The target was a DUF6296 family protein from Kitasatospora, or possibly one domain of it. Its site was a patch of beta strands and the neighboring C-terminal tail, where small and nonpolar side chains lay among charged ones.

The target sequence: MRDATRYAIAVRGPNGTTRTVIVHRTDRLGPAHEPVYEDTTGGFRFQINGSTAEVLVLPTGYGTAHPCLEAVPMP

The starting design, a 92-residue minibinder: GEEEYSEEEYRAIRELLRLFDYIAGNLSDSSKVRERVSSFRRRFSSAKLSRSTRRLIEFLMRQLVLALEDDNREEVEEVVEDAKDALREILA

Here is the predicted structure of the unmutated complex.
């Protein structure tokens, strides 16, 4: 049961700038049994439910306090 | 239902990619950049696009507009590079 194979996610980066990260569906399931999405480097990892992304992994410098993020499907 | 990009949607995506390419090459000419952005926004507002495509374009444009308002060259460059990566994936 999938919404999309790809998403664009706005993530607050270092120094308060906003990054747009493109993530792709992986074969793994997250803690809530939802598909895990990653960028090409593996440094960004999310579990996505509808239009909301939950952070699983962020690169160094992105901080640790990230609530739900907006996730926009890429058709 | 079966979803595919329409010809008008592909055109809008290609135009948006060209806008970001233009911005990347003209960062020092803010008046031309702002003019080109405004032109795209007017054409985009009248385009017949699916809801998901409209959401994506609005999302990318929002990040760009915010970066331009901050007048921070590094932020604009980062926003542009990220947006181009997303659009290239759609067009690939």
């Amino acid at each position: 049961m999938r919404d999309a194979t790809r998403y664009a996610i706005a993530v607050r980066g270092p120094n308060g700038t906003t990054r747009t990260v493109i993530v792709h569906r992986t074969d793994r399931l997250g803690p809530a049994h939802e598909p895990v999405y990653e960028d090409t480097t593996g440094g960004f990892r999310f579990q996505i439910n509808g239009s909301t992304a939950e952070v699983l992994v962020l690169p160094t410098g992105y901080g640790t306090a990230h609530p739900c993020l907006e996730a926009v499907p890429m058709p | 239902g079966e979803e595919e990009y329409s010809e008008e949607e592909y055109r809008a995506i290609r135009e948006l990619l060209r806008l970001f390419d233009y911005i990347a090459g003209n960062l020092s000419d803010s008046s031309k950049v702002r003019e080109r952005v405004s032109s795209f926004r007017r054409r985009f507002s009248s385009a017949k696009l699916s809801r998901s495509t409209r959401r994506l374009i609005e999302f990318l444009m929002r990040q760009l507009v915010l970066a331009l308002e901050d007048d921070n060259r590094e932020e604009v460059e980062e926003v542009v590079e990220d947006a181009k990566d997303a659009l290239r994936e759609i067009l690939a």

None of these binders was made or tested, and every structure and binding effect was a computed prediction.

The binder met the site mainly through its third and fourth helices, with Phe59 lying over the target's Ala8, Ile9, Ala10 and Val72. Every swap was made in the binder, on the best sequence so far, called the working design.

## Design 1: Glu2→Asp and Ser52→Val

Glu2, in the opening loop, had no stable target contact, and Ser52, on helix 3, only grazed the target's Pro75. Following these swaps, the target was predicted to be bound better, and this became the working design.

Asp2 brushed the target's Arg2, while Val52 rested against Pro73 and Pro75. A nonpolar branch suits proline rings, so valine was the likelier contributor, though it was never tried alone.

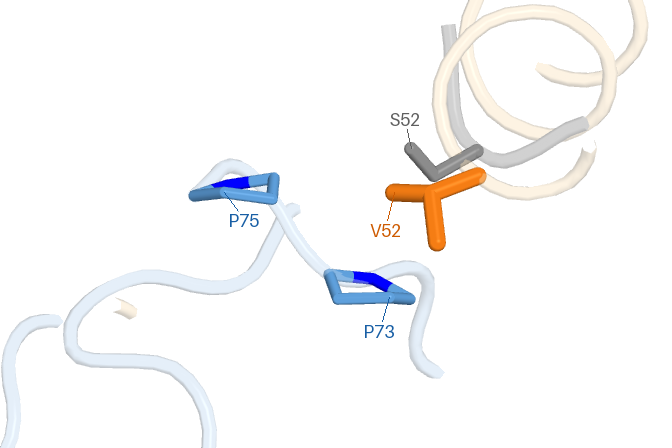
Ser52→Val beside the target's Pro73 and Pro75, with the old side chain gray, the new one orange and target residues blue. Each close-up shows one of several predicted models, with close polar atoms joined by dashes; the text goes by what most predictions agree on, which may be fewer bonds.

## Design 2: Gly1→Lys and Ala86→Phe

Gly1 made a backbone hydrogen bond with the target's Asp3, and Ala86, on helix 4, sat against Ile22. The computed verdict was a large setback, and the working design stayed.

No reliable binding arrangement emerged. A phenyl ring may have been too big for alanine's space, but the lysine could not be ruled out.

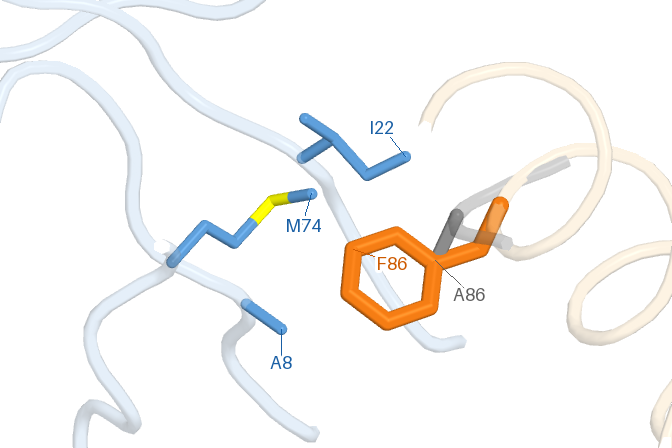
Ala86→Phe with the target's Ala8, Ile22 and Met74.

## Design 3: Glu78→Tyr and Glu89→Gln

On helix 4, Glu78 hydrogen-bonded to the target's Thr17 and leaned on Arg19. Glu89 formed a salt bridge with Arg6 and a hydrogen bond with His24. Relative to the working design, the swaps made a roughly equivalent predicted binder and were not kept.

Tyr78 lay against the target's Thr17 and Arg19, while Gln89 touched Ile22 and made a backbone hydrogen bond to Arg6. Neither negative charge seemed essential.

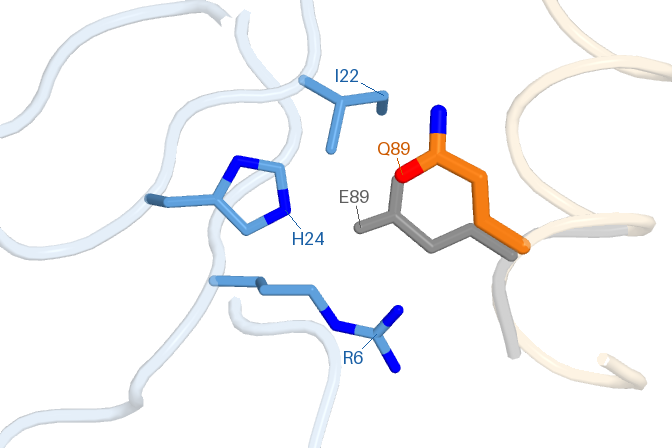
Glu89→Gln with the target's Arg6, Ile22 and His24.

## Design 4: Glu3→Asp and Glu74→Met

Glu3, in the opening loop, skimmed the target's Pro75, and Glu74, on helix 4, had no lasting contact. This variant probably bound about as strongly, according to the prediction, and was set aside.

Asp3 still skimmed that proline and Met74 of the binder found no partner, which plausibly explained the tie.

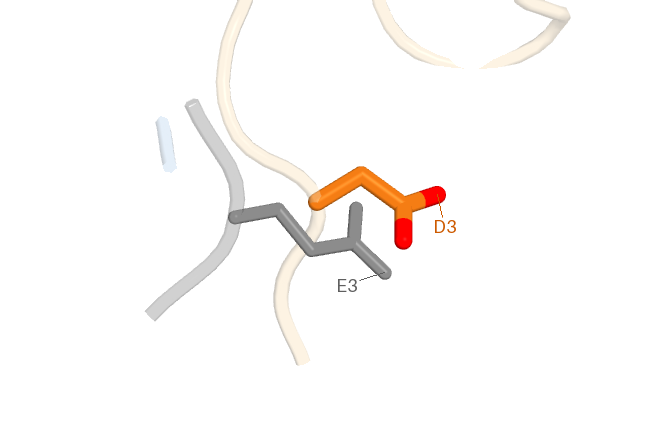
Glu3→Asp, with no target residue near enough to be drawn.

## Design 5: Asp82→Tyr and Glu89→Tyr

Asp82, on helix 4, formed a salt bridge with the target's Arg19 and a hydrogen bond to the backbone of Thr20. Glu89 engaged Arg6 and His24. With both swaps, the target was expected to be bound far worse, and they were dropped.

The complex could not be modelled with confidence. Glu89 had already given way to glutamine without apparent cost, so suspicion fell on crowding at position 82, although either ring might have been responsible.

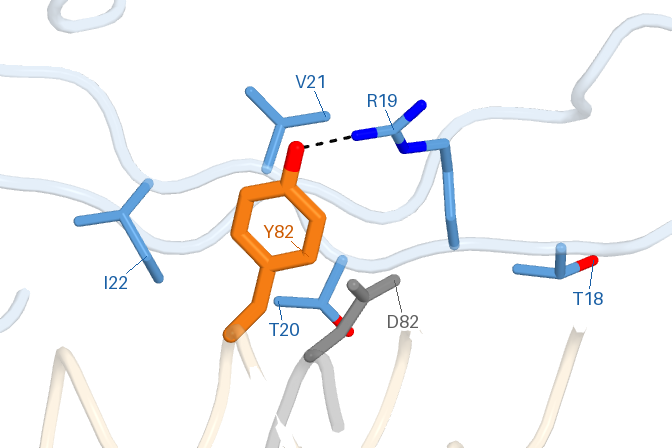
Asp82→Tyr with the target's Thr18, Arg19, Thr20, Val21 and Ile22.

## Design 6: Glu75→Gln and Ile90→Leu

On helix 4, Glu75 touched the target's Thr17, and Ile90 touched Met74. In summary, the predicted change was about neutral, and it was not adopted.

Gln75 added a hydrogen bond to the backbone of the target's Thr18, and Leu90 reached Pro75 as well as Met74. The added contacts brought no evident benefit.

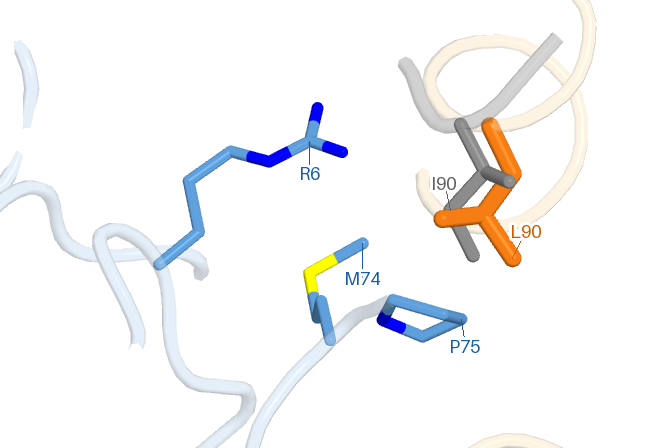
Ile90→Leu with the target's Arg6, Met74 and Pro75.

## Design 7: Glu7→Pro and Glu78→Val

Glu7, on helix 1, had no regular target contact, while Glu78 met the target's Thr17 and Arg19. Compared with the working design, this was a better predicted binder, and it took over.

Pro7 stayed off the interface. Val78 rested on the target's Thr17, which the binder's Glu75 no longer touched. Valine may have suited threonine's methyl group, or proline may have steadied the start of its helix. The contacts alone did not explain the gain.

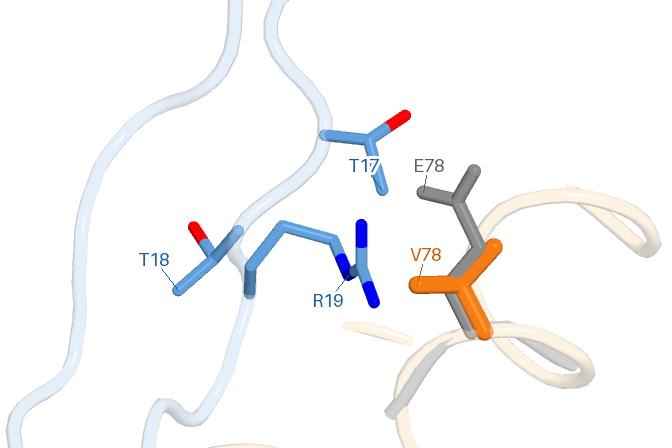
Glu78→Val with the target's Thr17, Thr18 and Arg19.

## Design 8: Leu56→Phe and Ile90→Ser

Leu56, on helix 3, lay against the target's Val72 and Met74, and Ile90 also met Met74. Predicted binding was about as strong as before, so the working design stood.

Phe56 covered the target's Met74 and Pro75, while Ser90 made only glancing contacts. Elsewhere, the binder's Phe59 reached Thr20 and its Arg55 lost a hydrogen bond to Ala71. Gains and losses may have cancelled.

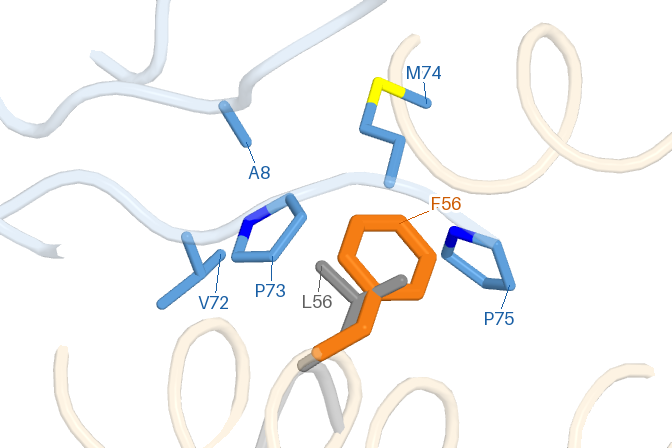
Leu56→Phe with the target's Ala8, Val72, Pro73, Met74 and Pro75.

## Design 9: Tyr5→Leu and Glu75→Lys

Tyr5, in the opening loop, rested on the target's Pro75, and Glu75 by now had no steady partner. Following the swaps, the target was predicted to be bound better, and both were carried forward.

Leu5 kept the proline contact, and Lys75 lay along the target's Gly16 and Thr17. The binder's Leu56 and Ile90 now reached Pro75 too, with Leu56 leaving Met74. Leucine may have let the tail settle closer, or lysine's long chain may have supplied useful packing. Their effects were not separated.

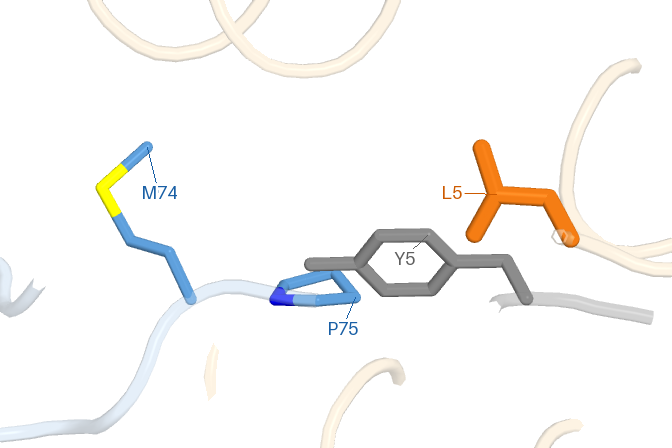
Tyr5→Leu with the target's Met74 and Pro75.

## Design 10: Leu56→Phe and Ile90→Ser

This pair returned on the updated working design, where Leu56 touched the target's Val72 and Pro75, and Ile90 touched Met74 and Pro75. The computed verdict was roughly neutral, and neither swap was retained.

Phe56 again covered the target's Met74 and Pro75, and Ser90 met Pro75. The ring possibly made up for the smaller serine.

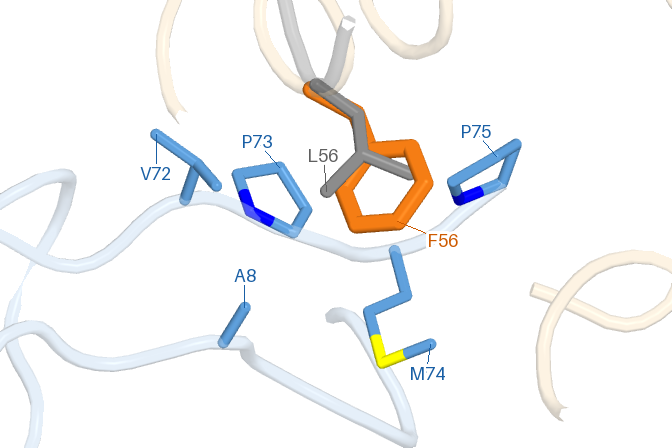
Leu56→Phe on the updated binder, with the target's Ala8, Val72, Pro73, Met74 and Pro75.

## Design 11: Val37→Ala and Glu89→Val

Val37, on helix 2, had no persistent target contact, while Glu89 held the target's Arg6 and His24. Relative to the working design, the predicted binder was about equivalent and was passed over.

Ala37 remained out of contact, and Val89 nestled against the target's Arg6 and Met74. Nonpolar packing apparently could replace the salt bridge here.

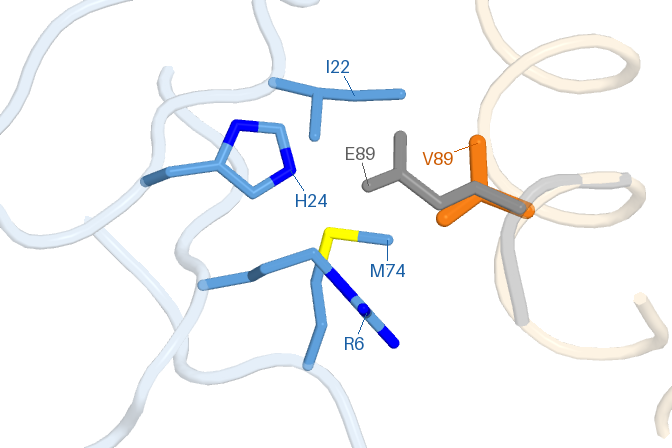
Glu89→Val with the target's Arg6, Ile22, His24 and Met74.

## Design 12: Leu56→Phe and Asp82→Ser

Leu56 sat on the target's Val72 and Pro75, and Asp82 held Arg19 and the Thr20 backbone. The variant probably bound about as strongly, by prediction, and the working design remained.

Phe56 touched the target's Ala8, Met74 and Pro75. Ser82 lost the salt bridge but kept the hydrogen bond to Thr20. This suggested that a small polar side chain mattered more than charge, although new contacts elsewhere might have hidden a cost.

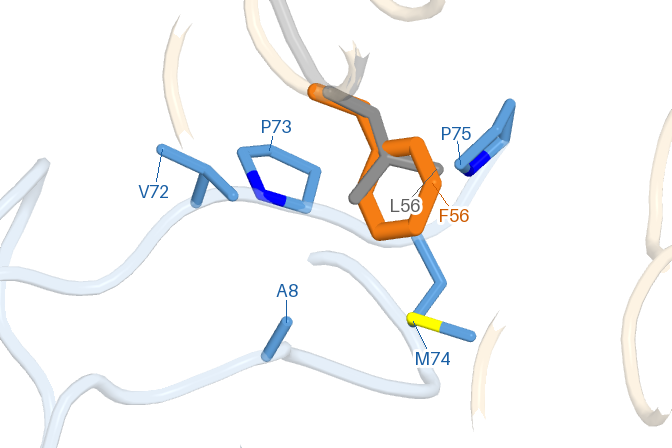
Leu56→Phe with the target's Ala8, Val72, Pro73, Met74 and Pro75.

## Design 13: Asp85→Glu and Glu89→Val

Asp85, on helix 4, had no stable partner, and Glu89 paired with the target's Arg6 and His24. After the swaps, the target was expected to be bound about equally well, and they were left behind.

Glu85 only brushed the target's Ile22, and Val89 again met Arg6 and Met74, supporting the idea that position 89 needed no charge.

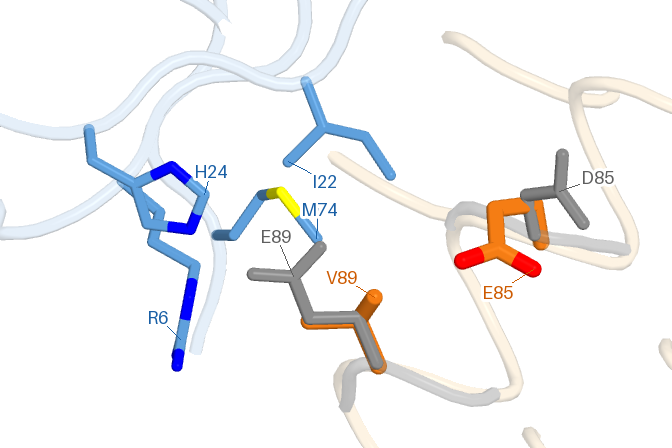
Glu89→Val and Asp85→Glu with the target's Arg6, Ile22, His24 and Met74.

## Design 14: Leu56→Ala and Ile90→Val

Leu56 and Ile90 together covered the target's Val72, Met74 and Pro75. In summary, shrinking both was predicted to be about neutral, and the working design was unchanged.

Ala56 touched the target's Met74, and Val90 touched Pro75. With alanine and phenylalanine both tolerated, position 56 seemed undemanding about size.

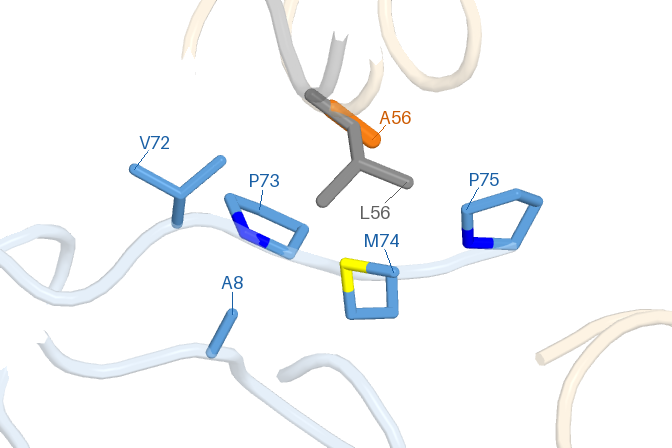
Leu56→Ala with the target's Ala8, Val72, Pro73, Met74 and Pro75.

## Design 15: Gln63→Leu and Ile90→Val

Gln63, on helix 3, lightly touched the target's Ala10, Thr18 and Thr20, while Ile90 met Met74 and Pro75. Against the working design, this was a comparable predicted binder and was not taken up.

Leu63 settled on the target's Ala10 and Val90 kept Pro75, but the binder's Leu56 lost Val72 and Pro75. Packing seemed to have shifted without improving.

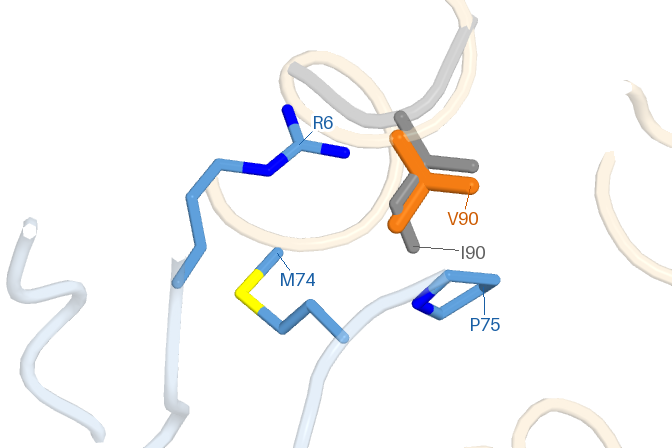
Ile90→Val with the target's Arg6, Met74 and Pro75.

## Design 16: Arg55→Lys and Asp82→Val

Arg55, on helix 3, formed a salt bridge with the target's Glu70, hydrogen-bonded to the Ala71 backbone and lay on Val72. Asp82 held Arg19 and Thr20. This variant was predicted to bind far less strongly and was discarded.

No trustworthy complex was obtained. Valine's side chain could not make the hydrogen bond that aspartate and serine had shared, and lysine offered fewer hydrogen-bond donors than arginine. Either could have caused the loss.

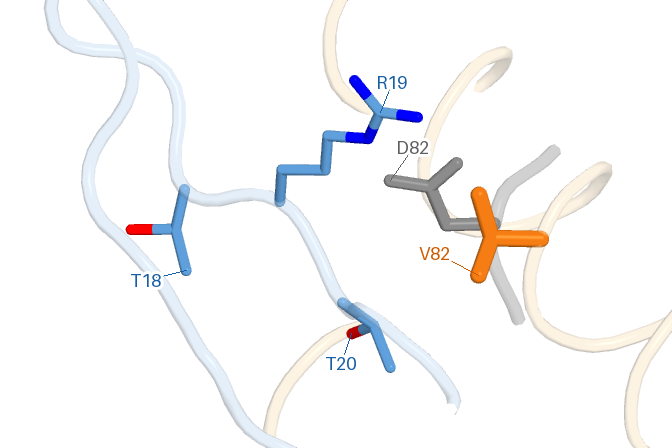
Asp82→Val with the target's Thr18, Arg19 and Thr20.

## The resulting binder

Design 9 was the best overall, carrying Glu2→Asp, Tyr5→Leu, Glu7→Pro, Ser52→Val, Glu75→Lys and Glu78→Val. It was predicted to bind far better than the start, with a confidently modelled interface.

Its sequence: GDEELSPEEYRAIRELLRLFDYIAGNLSDSSKVRERVSSFRRRFSSAKLSRVTRRLIEFLMRQLVLALEDDNREKVEVVVEDAKDALREILA

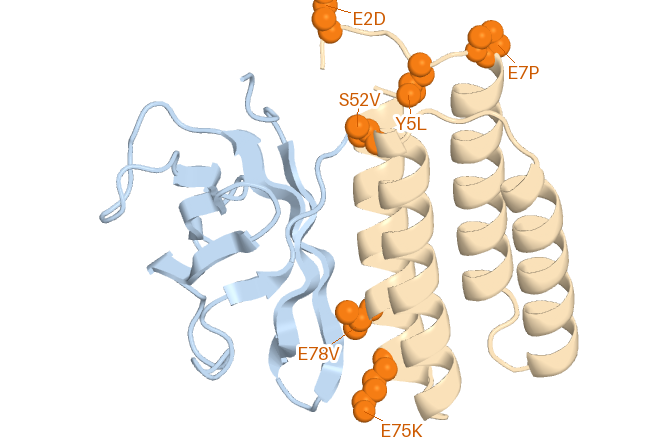
The whole final complex, with the target pale blue, the binder pale orange and the side chains that differ from the start as orange spheres.

## What the target wanted

The predictions favored nonpolar cover for the target's tail, from Val72 to Pro75, supplied by the binder's Leu5, Val52, Leu56 and Ile90. They also favored Lys75 and Val78 against the target's Thr17, though every gain came from paired swaps. Phe59 lay over the strand from Ala8 to Ala10, and Arg55 and Arg62 paired with the target's Glu70. Phe59 and Arg62 were never varied, so their importance was inferred from contacts.

At binder position 82, the predictions favored a small polar side chain, aspartate or serine, able to hydrogen-bond to the backbone of the target's Thr20. Positions 56, 89 and 90 were forgiving, and extra contacts there did not reliably help. The swaps to avoid, each implicated only alongside another, were chiefly tyrosine or valine at 82, phenylalanine in place of the small Ala86, and lysine in place of Arg55.